# A minibinder against a transposase zinc-binding domain protein

The starting design was a 63-residue minibinder with four helices and some strand structure near its N-terminus. It had no well-defined position on its target, a transposase zinc-binding domain-containing protein from Pirellulaceae.

Target sequence: MNVPTASLAAASDAMQQLNQQLNHLQRSIRQAIEAYLHSMVGQSFGTVAENQQFVRSVQALLESHGLRVRCPECGHPAILRCSRSRGSVGGVFVFDHYIQGRRTFHGGGSTLPKVSVIAKPARRSASAAS

Starting binder: QRFNYKGYSFTAEELKDEPQYKLFKEYFYDQLGLDADEIIKSKDPDLKEYAVDQYVDFIEENF

A model of the two together, with the target as the first chain:
């Protein structure tokens, strides 16, 4: 029976290899979610309520994986939201974020936009949310 | 200070008395990374307005 090598160098090398594997898995999860969301680009489910339910489910999926939507106009983390709008029976899809002390909206199309995802930012105190 | 948004009128402190406040607090923390109870106690009017406006959109979209 062989006694395992307990060198710090061998243990550290194995840990580095594990970390590389975990980083690859995390990228794969992000890419799979983005692929799904990209397949939905241009859709509308026809009513504000259904569109709101869908984006609410997207936001919950992202939260369960530590992810946020990245706004394509400014790059800030955002909530994908569907809001009521005159002239659009399904509402409009917006990127809702808090930038420099103000709630700011981007987007406004009547169908699901192309989105990318980023890692959830570190939590902030109430006074530092800009 | 009283904030008006989409036909609703609230102070941040009034949010604690709203029927959906518990659900909103969970949503606000999970989705926005902020503690609504702490914002209500703060003296930051921009964050208070943000919490009120997010609450309004939350109840309109879910109820």
């Amino acid at each position: 029976m062989n006694v395992p090598t307990a060198s710090l160098a061998a243990a550290s090398d194995a840990m580095q290899q594990l970390n590389q594997q975990l980083n690859h898995l995390q990228r794969s999860i992000r890419q799979a979610i983005e692929a799904y969301l990209h397949s939905m680009v241009g859709q509308s489910f026809g009513t504000v309520a259904e569109n709101q339910q869908f984006v609410r489910s997207v936001q919950a999926l992202l939260e369960s994986h530590g992810l946020r939507v990245r706004c394509p106009e400014c790059g800030h983390p955002a909530i994908l939201r569907c809001s009521r709008s005159r002239g659009s029976v399904g509402g409009v899809f917006v990127f809702d974020h808090y930038i420099q002390g103000r709630r700011t909206f981007h987007g406004g199309g009547s169908t699901l936009p192309k989105v990318s995802v980023i890692a959830k930012p570190a939590r902030r105190s109430a006074s530092a949310a800009s | 200070q009283r904030f008006n948004y989409k036909g609703y009128s609230f102070t941040a402190e009034e949010l604690k008395d709203e029927p959906q406040y518990k659900l909103f607090k969970e949503y606000f923390y999970d989705q926005l990374g902020l503690d609504a109870d702490e914002i209500i106690k703060s003296k930051d009017p921009d964050l208070k307005e943000y919490a009120v406006d997010q609450y309004v959109d939350f109840i309109e979209e879910n109820f």

All structures and effects on binding described here were computed, not measured, and may be mistaken. Each variant was made from the running best and compared with it, and every mutation was in the binder.

## The binder's second and fourth helices

The first variant, Q54Y in the binder's fourth helix, was predicted to weaken binding. It exchanged a flexible amide for a large aromatic ring, but neither version could be placed reliably on the target, so no contact explained the result.

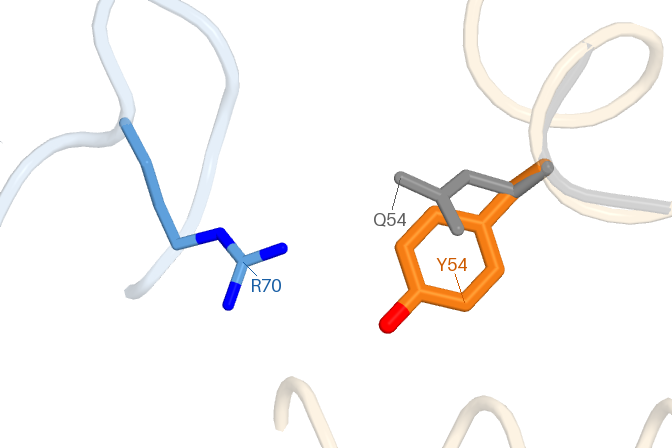
Q54Y is shown with target R70, with the old side chain in gray, the new one in orange and the target in blue. The close-ups each come from a single predicted structure, whose polar contacts are dashed; the discussion ignores those that don't recur across predictions.

Pairing Q31Y in the second helix with Y50I in the fourth was expected to hurt. One helix gained a ring and the other lost one. The binder's position remained uncertain, and the two effects could not be separated.

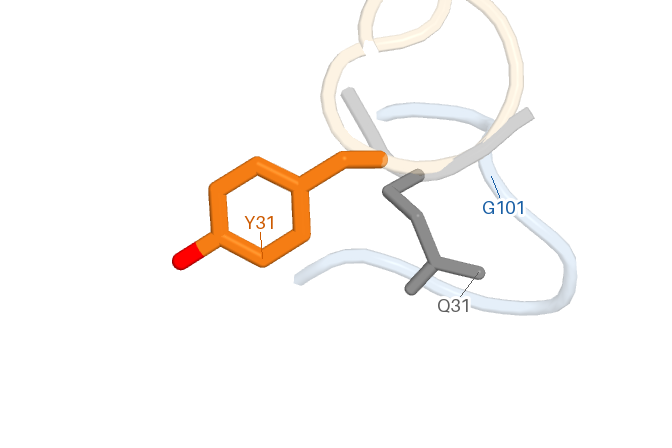
Q31Y is shown with target G101.

With Y5F in the first strand and Y50F in the fourth helix, the design was less likely to bind, by the model. Each mutation removed a hydroxyl and kept the ring. Again there was no dependable interface from which to read a cause.

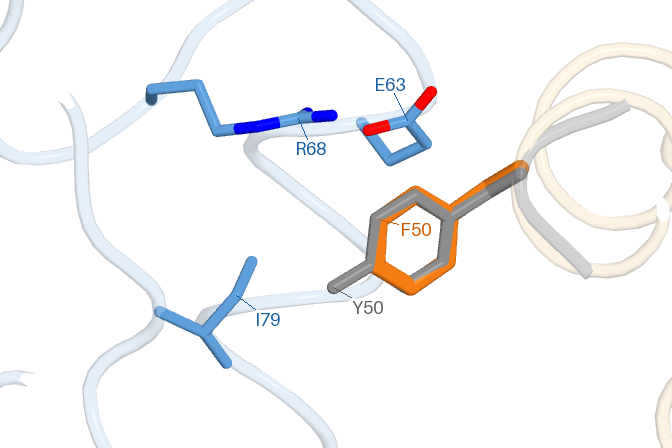
Y50F is shown with target E63, R68 and I79.

Y27F, in the second helix, left predicted binding about the same. Removing this hydroxyl did not settle the binder on the target, and the starting design remained the running best.

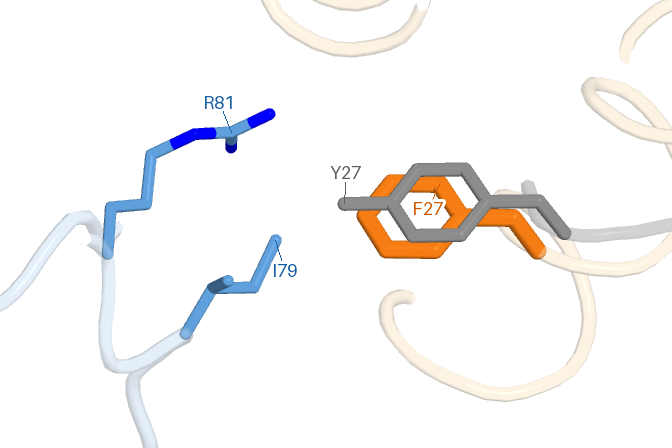
Y27F is shown with target I79 and R81.

D46G and Y50F together, both in the fourth helix, were predicted to strengthen binding greatly. A well-defined complex appeared, in which binder F50 lay against target H97, Y98 and R103, while G46 only grazed target Y98. A phenyl ring suits such a patch, since it can rest against other rings and the flat end of an arginine. Glycine may have helped by clearing a charged side chain from beside target Y98. Neither mutation was tested alone, and Y50F had already appeared in an unfavorable pair, so the credit could not be divided. Both were carried forward in the new running best.

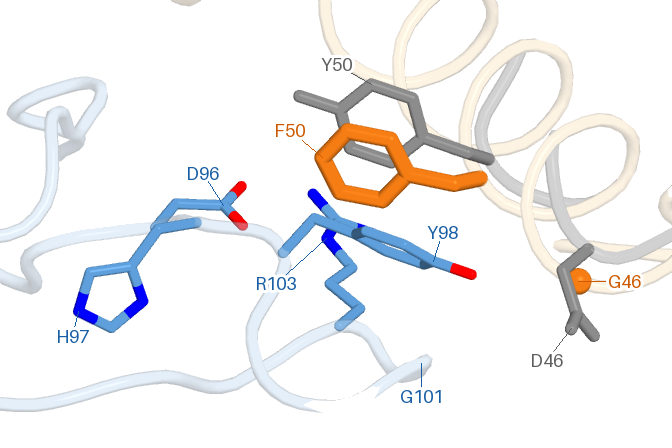
Y50F and D46G are shown with target D96, H97, Y98 and R103.

## Around target I79 and A126

L32Y, in the second helix, was predicted to diminish binding sharply. The leucine had nestled against target A78 and I79, whereas with tyrosine the complex was no longer well defined. This small nonpolar surface probably accommodated leucine better than a longer ring with a polar tip.

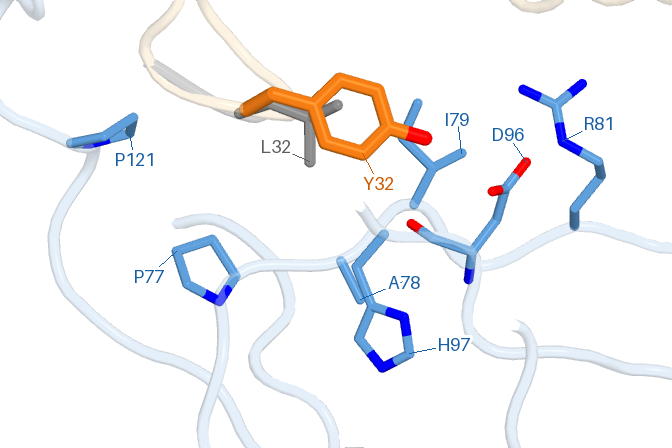
L32Y is shown with target residues including P77, A78 and I79.

Next door, Q31K was expected to hurt badly. The glutamine had rested against target Q59 and I79, and the lysine variant had no reliable placement. A positive charge may have been unwelcome near target R68 and R81, where a neutral amide could sit without repulsion.

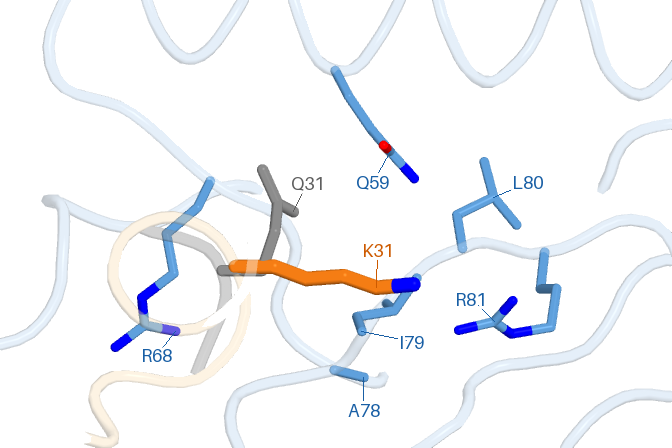
Q31K is shown with target Q59, R68, I79 and R81.

I39Y, in the third helix, made the design far less likely to bind, by the model. The isoleucine had touched target A126, near the chain's end, and with tyrosine the binder's position became uncertain. That peripheral contact hardly explained so large a loss, although the ring might also have disturbed the binder's own packing.

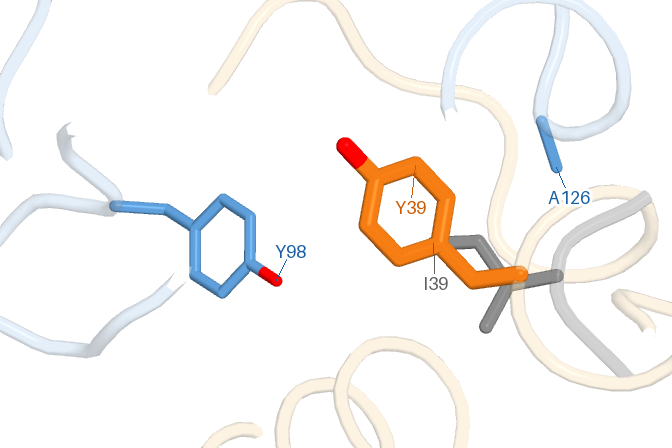
I39Y is shown with target Y98 and A126.

## Around target R56 and R81

E61R, near the end of the fourth helix, was predicted to weaken binding severely. The glutamate had lain against target Q52 and R81, forming a salt bridge with R81 and a backbone hydrogen bond to target R56. With arginine, no convincing complex emerged. Reversing the charge plausibly turned attraction to R81 into repulsion.

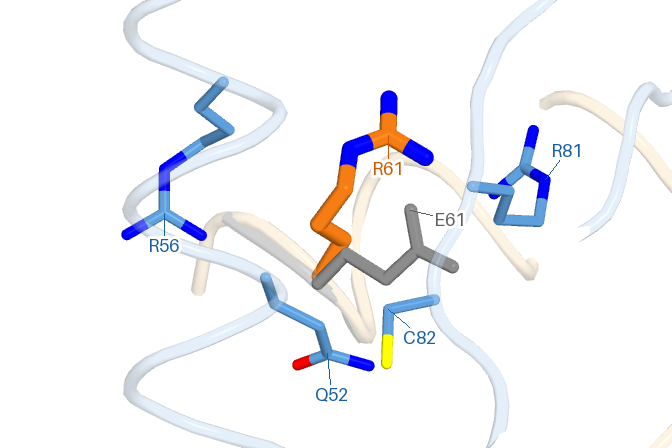
E61R is shown with target Q52, R56, R81 and C82.

The combination of D30E in the second helix and N62Y in the fourth was expected to hurt greatly. Binder D30 had formed a salt bridge with target K120 while lying against the like-charged target E63, and binder N62 had hydrogen-bonded to target R56. The variant could not be positioned reliably. Lengthening the acid might have upset its balance between two charges, or the ring might have cost the hydrogen bond, but neither effect was isolated.

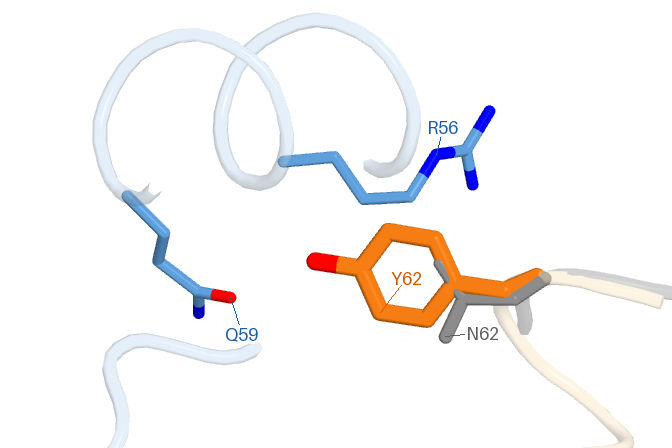
N62Y is shown with target R56 and Q59.

E61Y left the design much less likely to bind, by the model. Tyrosine could not reproduce the salt bridge to target R81, and the binder lost its defined position. Although aromatic rings can pair with arginine, a ring seemed a poor substitute for the carboxylate here.

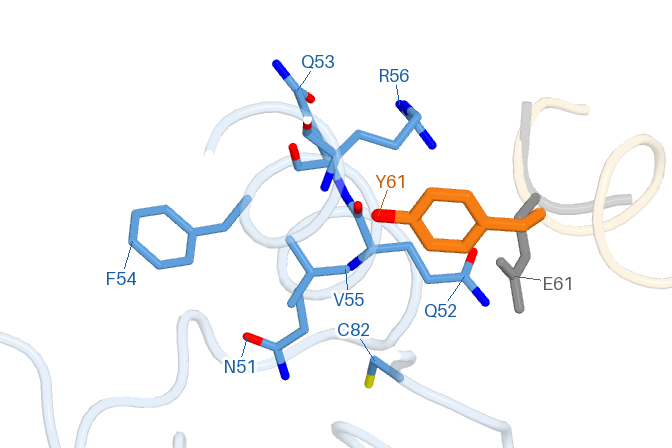
E61Y is shown with target residues including Q52, V55, R56 and C82.

## The second helix and the interface margins

K22E, in the second helix, was predicted to boost binding. Neither the lysine nor the glutamate kept any lasting contact with the target, but the interface shifted elsewhere. Binder Y29 came to lie against target P121 and hydrogen-bonded to the backbone of target A122, while binder Q31 gained a backbone hydrogen bond to target R68. Binder E61 lost its contact with target Q52. A more negative binder may have suited this arginine-rich site at a distance, or the helix may have adjusted slightly. K22E joined D46G and Y50F in the running best.

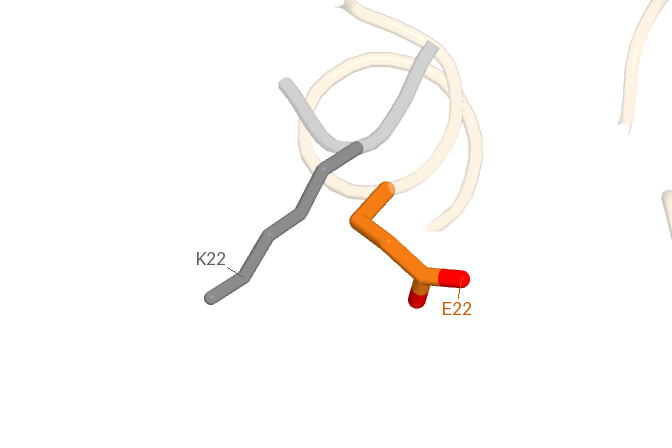
K22E is shown with no target residue near enough to be drawn.

Y29K in the second helix, combined with the reversion F50Y, was predicted to diminish binding greatly. Binder Y29 had engaged target P121 and A122, and F50 had covered target H97, Y98 and R103, but the variant had no clear placement. Lysine removed a ring well suited to lying against proline, while tyrosine restored a hydroxyl that might have crowded the other patch. Either or both could have been responsible.

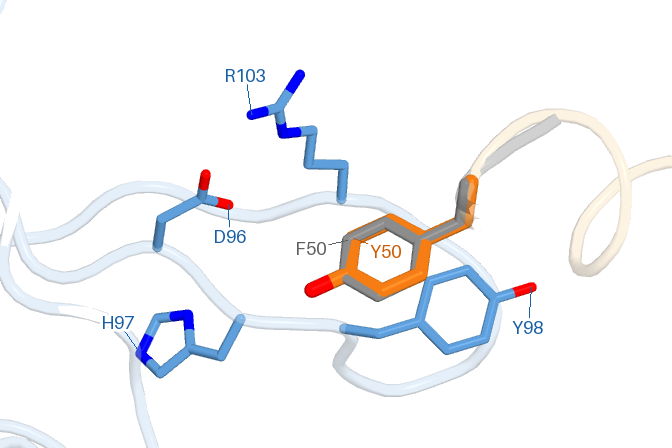
F50Y is shown with target D96, H97, Y98 and R103.

E61S was expected to hurt severely. Serine is short and uncharged, unable to replace the salt bridge to target R81, and the complex again became uncertain. Positive, aromatic and small polar replacements had now all fared poorly, which pointed to loss of the acid as the common cause.

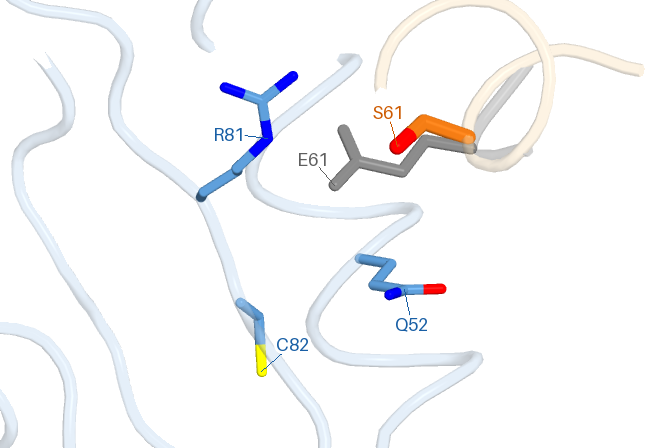
E61S is shown with target Q52, R81 and C82.

Y27F, now made in the running best that carried three mutations, was predicted to strengthen binding. The tyrosine had contacted target Q59 and I79, while phenylalanine kept only I79. A plain hydrocarbon ring probably suited that nonpolar side chain, with no hydroxyl to strip of water. The same mutation had made little difference at the start, perhaps because there was then no settled interface to refine. This time it was carried forward.

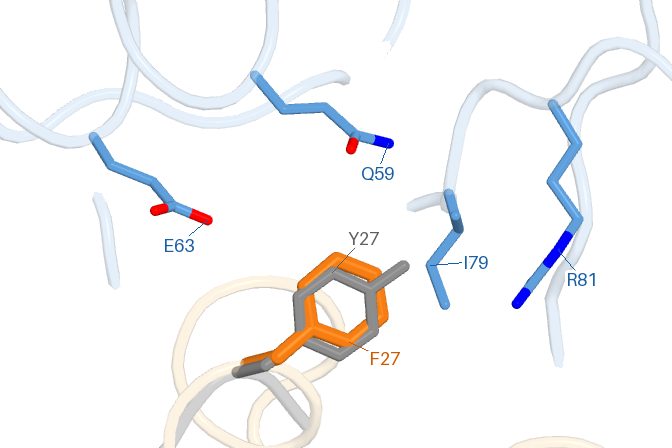
Y27F is shown with target Q59, E63, I79 and R81.

K43N, in a binder loop, was expected neither to help nor to hurt appreciably. Neither residue touched the target consistently, and the mutation was not kept. Removing a positive charge was therefore no guarantee of a predicted gain.

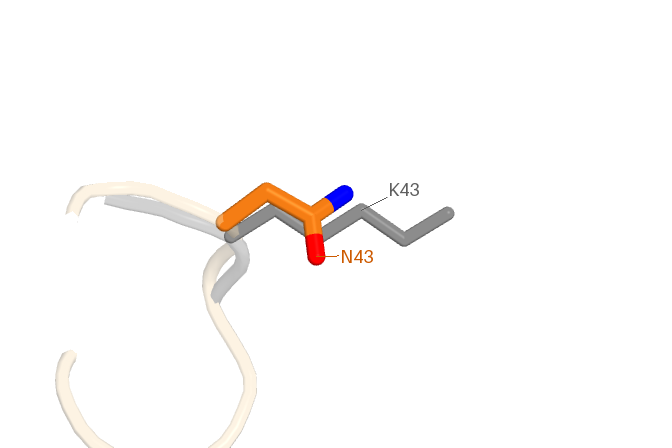
K43N is shown with no target residue near enough to be drawn.

## The interface as a whole

The overall best design carried K22E, Y27F, D46G and Y50F. It had a well-defined modelled interface and was predicted to bind far better than the starting design.

Final binder: QRFNYKGYSFTAEELKDEPQYELFKEFFYDQLGLDADEIIKSKDPGLKEFAVDQYVDFIEENF

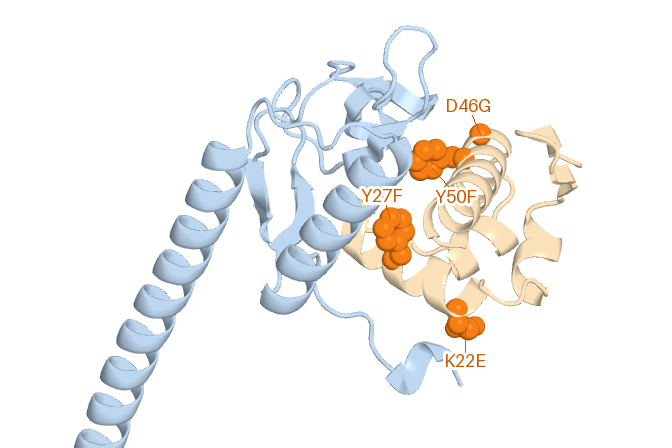
The final complex is shown with the target in pale blue, the binder in pale orange and the side chains changed by K22E, Y27F, D46G and Y50F as orange spheres.

The predictions favored a binder that covered two patches on and beside the target's strands. Target A78 and I79 took nonpolar side chains, with binder L32 on both and F27 on I79. Target H97, Y98 and R103 took the phenyl ring of binder F50, supported by L47 on Y98. That phenylalanine was favored together with glycine at binder position 46, and their separate contributions remained unknown.

Around these patches, the favored design set acids against the target's positive residues: binder E61 with target R81, D57 with R103, D30 with K120 and D35 with R124. Of these, E61 had the strongest evidence, while D35 and D57 were never varied. Neutral amides added hydrogen bonds, from binder Q31 to target E63 and from binder Q54 to target R81 and D96. Binder Y29 laid its ring against target P121 and R124, and glutamate was preferred at binder position 22 without any steady contact.

The predictions argued against replacing the acid at binder position 61, putting lysine at 31, or swapping the aliphatic side chains at 32 and 39 for tyrosine. With less certainty, because the mutations came in pairs, they also favored keeping binder Y29, D30, F50 and N62.